Interviewer: The starting design is a 67-residue minibinder against a DUF4868 domain-containing protein from Eubacteriales.

The target sequence is: MAGKSRKVSFYLLVLEKKEPIQGSRHKRFVPLKNDEIEEHFRSIYDNKMQSLSNGNKAISVNFSSGTDIVEVLDYTNHCAFVKIGQQNPSNTVALRDQETLETEEVPMAENQLLELFTYCLIDFETGIISYISISGAPRVSTIRTLFDHYFLHTESIVTKLAAIMQDDIISKLASKKTISKLEVEVAVPSDQILSELGVNPNSYDALQNVRTRTATYEVVGHRNKSIFENQSGFMELIGDIKSTLGENLLKLRANAKDENEQSQSYDLLQYSFTKTVNLERENIETIGANEFKEILETVYAENKNELLRYCHY

The starting binder is: MIKIHVLAPPDSDAEYLIDFLLNFAYDIIPKFREKEIKSIDIEIDKSEEPLIIDIVIRLYTEEERRN

Predicted complex (target, then binder):
Amino acid sequence: MAGKSRKVSFYLLVLEKKEPIQGSRHKRFVPLKNDEIEEHFRSIYDNKMQSLSNGNKAISVNFSSGTDIVEVLDYTNHCAFVKIGQQNPSNTVALRDQETLETEEVPMAENQLLELFTYCLIDFETGIISYISISGAPRVSTIRTLFDHYFLHTESIVTKLAAIMQDDIISKLASKKTISKLEVEVAVPSDQILSELGVNPNSYDALQNVRTRTATYEVVGHRNKSIFENQSGFMELIGDIKSTLGENLLKLRANAKDENEQSQSYDLLQYSFTKTVNLERENIETIGANEFKEILETVYAENKNELLRYCHY
Amino acid sequence: MIKIHVLAPPDSDAEYLIDFLLNFAYDIIPKFREKEIKSIDIEIDKSEEPLIIDIVIRLYTEEERRN
């Protein structure tokens, strides 16, 4: 089947230290410098995150649905090549002979589980993550989840990811006096509902009769006040929504205005910057980690100047 | 204020959908200027095809918190 094309998305990675404000219950967030962000990933690569004695260049967290893993596969020239994986007991894979149609189970040792995974490339000089979408693989937000698990309480560090938009729409919205409305339309996960009903989502009948459930969230500010205290809060939320919802995000709009202007509605979803890459090869060999690294390095290098323009510097 | 409007097949599990929708709202509220929940109103209409769920989450304004 076709499907040798994959989408590469780009995100700005920011780590912020949560600091008390003297005489207040509120906290402020101070961005870490690029070399401080890099050091946290280097610590993973150098196995300095261990309570683990096994020498892995990875961190993990066990959730009820499975184990999320972030592994630093390679680190050179202020760039990290990272694998994002999830071990989920519900993953099923078999080997099938293309000629005989015989099948066999994947051999596994007692302490092994099937992992679905993808890759990303992190350039610490720019803070830009290049993430490739692979069906069933964990979202880029897995990095945030694991980093918050390891560093939020111990170092007061909050991890943020913001999708890089195709043009200056974020800076236009960030410069507005008031962001008065935010609309989000979400596809409610139908696989949870189908699983609850025992219906295989790949069944032809199930696909024809399943109606995608959607929810619209409308956030409205009070009177003429902005929903957000500052523009960084707006940019952070947009990044969080995009990274959390991924392909389930159907609509993302914001209403904004300056003083004495009419409010205008902006469609933030259609401005996301993405690139399509082709995974097709002349050989039938499986594409390995080195090929994914080369693909990500190439697409990032080709688009770096444009990405920096969209990120404001 | 957050308004959530859902249109779903009539055999949907309304309690499950409400829980899912509220959890997403709870994840985004901390990013707002007004962060403290004042009330949550939930209406479920099963009388017709389709199932309709409306949720309204009201947040305390700065003025209300001073009082």
């Amino acid at each position: 089947m076709a499907g040798k094309s994959r989408k590469v998305s780009f995100y700005l990675l920011v780590l912020e230290k949560k600091e008390p404000i003297q005489g207040s219950r509120h906290k402020r967030f101070v961005p870490l410098k690029n070399d401080e962000i890099e050091e946290h990933f280097r610590s993973i690569y150098d196995n300095k995150m261990q309570s683990l004695s096994n020498g892995n260049k990875a961190i993990s967290v066990n959730f009820s649905s499975g184990t999320d893993i972030v592994e630093v596969l390679d680190y050179t020239n202020h760039c990290a090549f990272v694998k994002i994986g999830q071990q989920n007991p519900s993953n099923t894979v078999a080997l099938r002979d293309q000629e005989t149609l015989e099948t066999e189970e994947v051999p596994m040792a007692e302490n092994q589980l099937l992992e679905l995974f993808t890759y990303c490339l992190i350039d610490f000089e720019t803070g830009i993550i290049s993430y490739i979408s692979i069906s069933g693989a964990p979202r880029v937000s897995t990095i945030r989840t694991l980093f918050d698990h390891y560093f939020l309480h111990t170092e007061s560090i909050v991890t943020k990811l913001a999708a890089i938009m195709q043009d200056d729409i974020i800076s236009k919205l960030a410069s507005k006096k008031t962001i008065s409305k935010l609309e989000v339309e979400v596809a409610v996960p139908s696989d949870q509902i189908l699983s609850e009903l025992g219906v295989n989502p790949n069944s032809y009948d199930a696909l024809q009769n399943v109606r995608t459930r959607t929810a619209t969230y409308e956030v409205v500010g009070h009177r003429n006040k902005s929903i957000f205290e500052n523009q960084s809060g707006f940019m952070e939320l947009i990044g969080d929504i995009k990274s959390t919802l991924g392909e389930n995000l159907l609509k993302l709009r914001a209403n904004a205005k300056d003083e004495n202007e009419q409010s205008q509605s902006y469609d933030l979803l259609q401005y996301s910057f993405t690139k399509t890459v082709n995974l097709e090869r002349e050989n039938i060999e499986t594409i390995g980690a080195n090929e994914f690294k080369e693909i990500l390095e190439t697409v990032y290098a080709e688009n770096k100047n444009e990405l920096l323009r969209y990120c404001h510097y | 204020m957050i308004k959530i409007h859902v249109l779903a097949p009539p055999d949907s599990d309304a309690e499950y959908l409400i829980d899912f929708l509220l959890n997403f709202a709870y994840d985004i509220i901390p990013k707002f200027r007004e962060k403290e929940i004042k009330s949550i109103d939930i209406e479920i209409d099963k009388s017709e095809e389709p199932l309709i769920i409306d949720i309204v989450i009201r947040l305390y304004t700065e003025e209300e918190r001073r009082n």

How does it sit?

Designer: Every structure and change in binding here is computed, not measured. The binder's first strand pairs with a target strand, its M1, K3 and H5 making backbone hydrogen bonds to target V220, E218 and T216. Between them, binder I2, I4 and V6 rest against target V219, Y217 and A215. The binder's first helix covers a mostly hydrophobic surface running from target V188 to L237, and binder F32 and R33 then meet the target loop around I227.

Interviewer: The first trial is L21K. Binder L21, in the helix, lies against target Y217 and hydrogen-bonds to it through its backbone. Explain what the swap does to binding.

Designer: It leaves predicted binding about unchanged, so we keep leucine. The lysine touches target A215 in a shifted pose, while binder V6 leaves that residue and binder F20 leaves target P189. The interface seems to absorb the swap by rearranging.

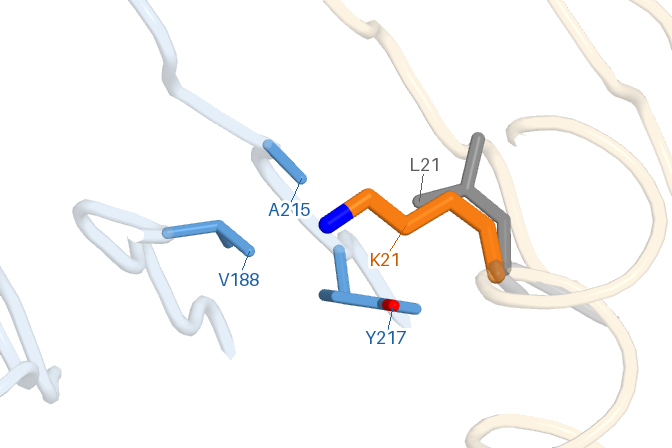
L21K is shown with target V188, A215 and Y217, the old side chain in gray, the new in orange and the target's residues in blue. These views use one predicted model apiece and draw its polar contacts as dashes; the description keeps to bonds found in a majority of the models.

Interviewer: Binder I28, further along the helix, touches target L237. I need a binder at least as good as the running best. Does I28L clear that bar?

Designer: Yes, it is predicted to roughly match it, though it isn't adopted. Leucine only grazes target L237, while binder F20 picks up target L194. The small loss and gain may cancel.

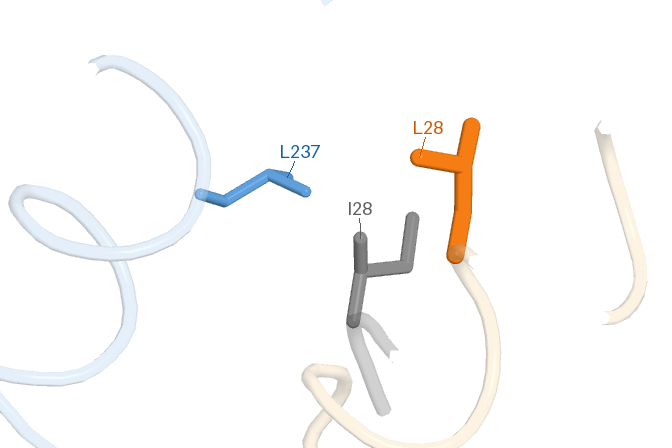
I28L is shown beside target L237.

Interviewer: In the strand, binder K3 pairs its backbone with target E218. Does K3Y improve binding?

Designer: No, the prediction is roughly neutral, and lysine stays. Tyrosine keeps the pairing and leans on target E218 and V220, but that extra contact apparently adds little.

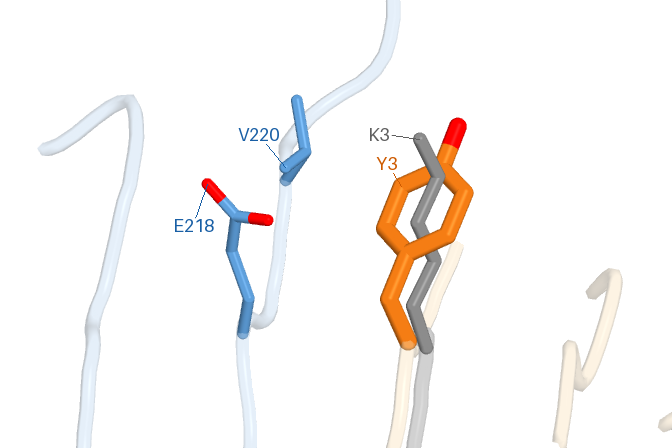
K3Y is shown with target E218 and V220.

Interviewer: Binder M1 begins that strand, paired with target V220. Is the M1F variant a poorer binder than the running best?

Designer: No, it is modelled as about equivalent, so methionine remains. The backbone bond persists and the ring settles against target V220. Here too, the backbone probably matters more than the side chain.

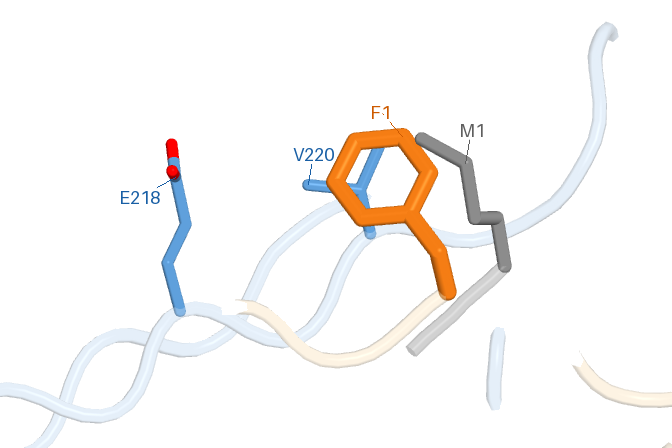
M1F is shown with target E218 and V220.

Interviewer: Binder F24, in the helix, nestles against target Y217 and L245. Does F24D favour binding or disfavour it?

Designer: Neither, it seems from the prediction, and the start is still the running best. Aspartate hydrogen-bonds to target Y217, but binder L21 loses its bond there, and binder F20 and F32 lose target V188 and L237 respectively. The new bond may compensate, though the contacts don't really explain why losing the ring costs so little.

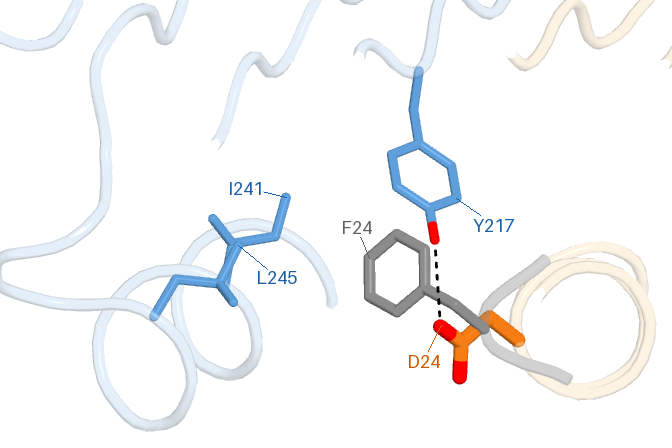
F24D is shown with target Y217, I241 and L245.

Interviewer: At the helix's end, binder K31 touches target E236 and L237 and forms salt bridges with target E236 and D240. Describe how K31Y binds compared with the running best.

Designer: It is predicted to bind more tightly and becomes the running best. Tyrosine lies across target G233, E236 and L237 and hydrogen-bonds to target D240. The lysine's salt bridges go, as do binder K35's bridge to target E229 and binder F32's contact with target L237. Glycine leaves room on a helix surface, and covering it with a ring while keeping a polar link probably outweighs those losses.

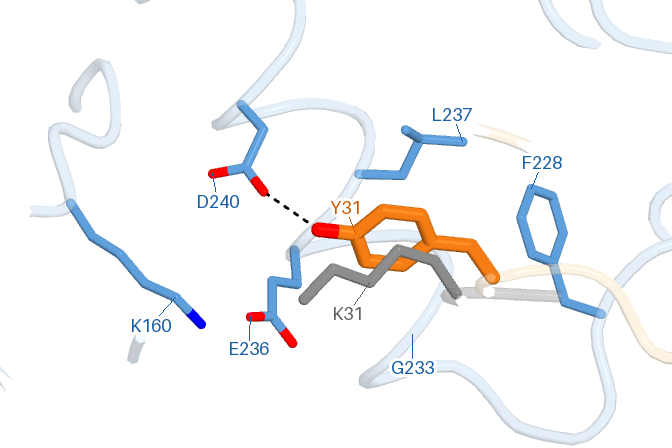
K31Y is shown with target residues including G233, E236, L237 and D240.

Interviewer: With that tyrosine in place, the next trial is I28M, replacing the isoleucine that touches target L237. Explain what it does to binding.

Designer: It enhances predicted binding and is carried forward. Methionine reaches target Y217 as well as L237, and binder L17 makes contact with target V188. A longer, flexible chain plausibly spans a gap that branched isoleucine and leucine cannot.

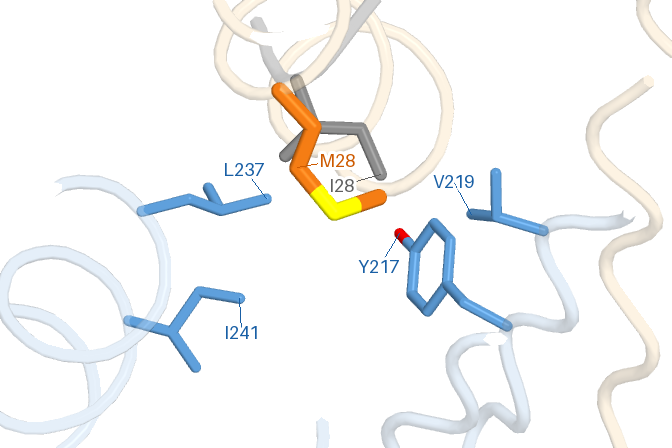
I28M is shown with target Y217, V219, L237 and I241.

Interviewer: So binder M28 now sits between target Y217 and L237. Is the M28F variant at least as good as the running best?

Designer: No, it falls short in the prediction, and methionine stays. The ring keeps both partners and adds target I241, but the pose moves. Binder A25 meets target Y217, while binder L17 and F20 leave target V188 and binder E62 loses its salt bridge to target K225. The rigid ring likely fits only at the expense of contacts elsewhere.

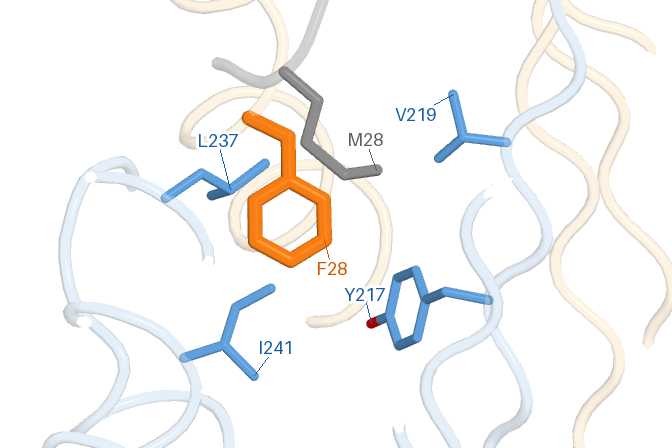
M28F is shown with target Y217, V219, L237 and I241.

Interviewer: In the running best, binder Y31 touches target F228, G233, E236 and L237 and hydrogen-bonds to target D240. Does Y31M improve binding?

Designer: No, it makes predicted binding worse, so we keep tyrosine. Methionine retains only target E236 and L237. Since lysine also does less well, the site appears to prefer a broad ring combined with a polar tip.

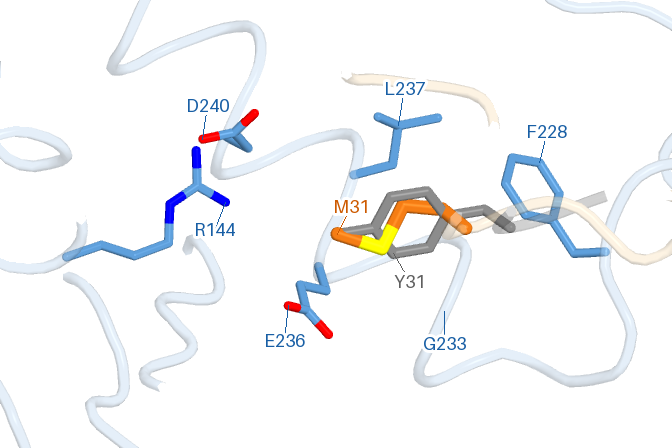
Y31M is shown with target residues including F228, G233, E236, L237 and D240.

Interviewer: Back in the strand, binder I2 rests on target V219. Is the I2K variant a poorer binder than the running best?

Designer: Yes, it is predicted to be far poorer and is dropped. No reliable bound arrangement emerges, so there are no new contacts to read. Pressing a charge against a hydrophobic valine may well unsettle the strand pairing.

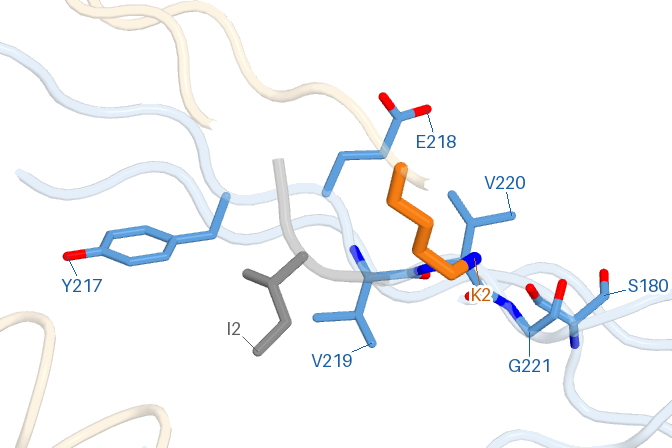
I2K, laid onto the earlier design's pose, is shown with target S180 and Y217 through G221.

Interviewer: Just past the helix, binder F32 tucks among target V219, I227 and F228. Does F32W favour binding or disfavour it?

Designer: It strongly disfavours predicted binding, and phenylalanine stays. The variant cannot be placed on the target with any confidence. My inference is that tryptophan is too bulky for this pocket.

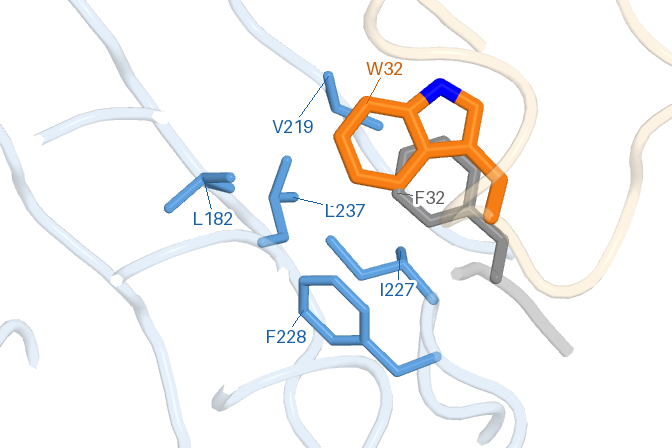
F32W is shown with target L182, V219, I227, F228 and L237.

Interviewer: Binder D27, in the helix, has no consistent contact with the target. Describe how D27F binds compared with the running best.

Designer: It is modelled to bind more tightly and takes over as the running best. The ring meets target L197, D240 and I241. Binder P9 gains target V210, and binder Y16 gains target S203 and A206, while binder L17, L21 and Y31 lose their packing against target V188, Y217 and G233 respectively. The swap probably covers unused hydrophobic surface, and removing a negative charge near target D240 may also help.

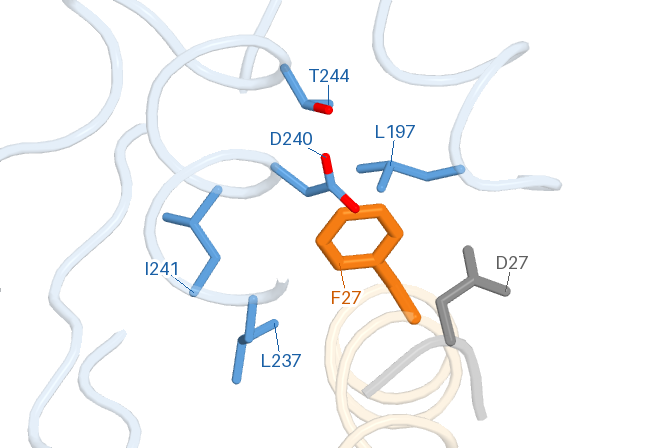
D27F is shown with target L197, L237, D240, I241 and T244.

Interviewer: In this design, binder F24 touches target V184, V186, L197, Y217 and L245. Explain what F24D does to binding here.

Designer: It greatly impairs predicted binding, so the ring stays. Aspartate touches and hydrogen-bonds to target Y217 alone. Binder P9 loses target V210, and binder D19 loses hydrogen bonds to target S203 and the backbone of target N200. The same swap is about neutral in the starting design. The position now seems more enclosed by hydrophobic residues, which would make a charge costlier, so tolerance in one design needn't transfer to another.

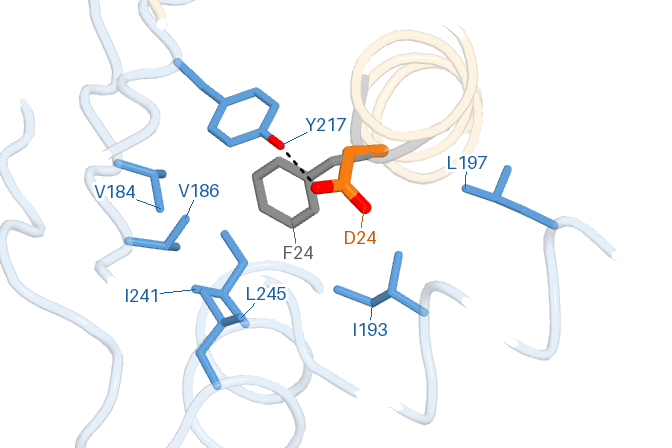
F24D is shown with target residues including V184, V186, L197, Y217 and L245.

Interviewer: Binder H5, in the strand, pairs its backbone with target T216. Does H5M at least equal the running best?

Designer: Yes, its predicted binding is about the same, and histidine is retained. Methionine makes the same backbone bond and adds nothing, suggesting that neither side chain contributes much.

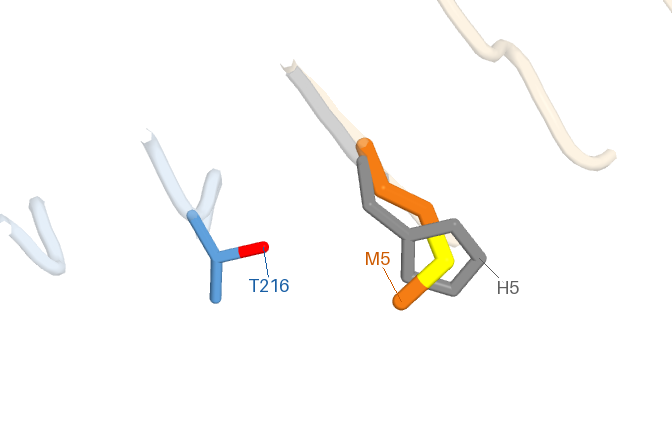
H5M is shown beside target T216.

Interviewer: Which design is best overall?

Designer: The one carrying D27F+I28M+K31Y. It is predicted to bind far better than the start, with a confidently modelled interface.

Its sequence is: MIKIHVLAPPDSDAEYLIDFLLNFAYFMIPYFREKEIKSIDIEIDKSEEPLIIDIVIRLYTEEERRN

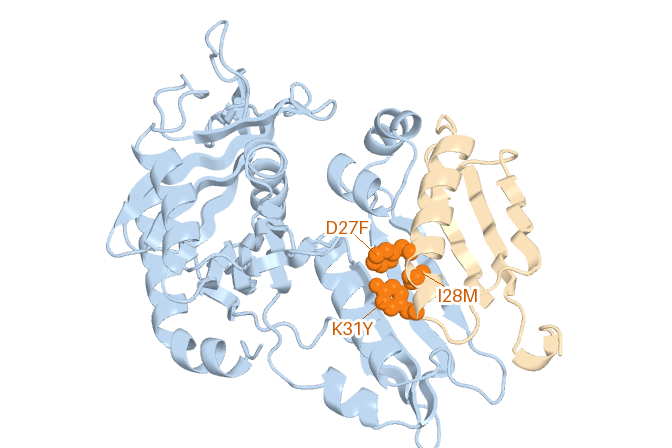
The whole final complex is shown with the target in pale blue, the binder in pale orange and the side chains that differ from the start as orange spheres.

Interviewer: What does this target want from a binder?

Designer: The predictions favour a strand paired with target T216 to V220, beside a helix with a broad hydrophobic face. Binder positions 1, 3 and 5 bond through the backbone and tolerate the swaps tried, whereas position 2 appears to need a hydrophobic side chain against target V219.

On the binder's helix, they favour phenylalanine at 24 and 27, flexible methionine at 28 and tyrosine at 31, bonded to target D240, followed by phenylalanine at 32 in the loop. Binder F20 and R33 also make extensive contacts, though no trial tests them.

They argue against lysine at binder position 2, aspartate at 24 once its surroundings are well packed, and trading the ring at 31 for methionine. Bulk has its limits too: avoid phenylalanine at 28 and, especially, tryptophan at 32.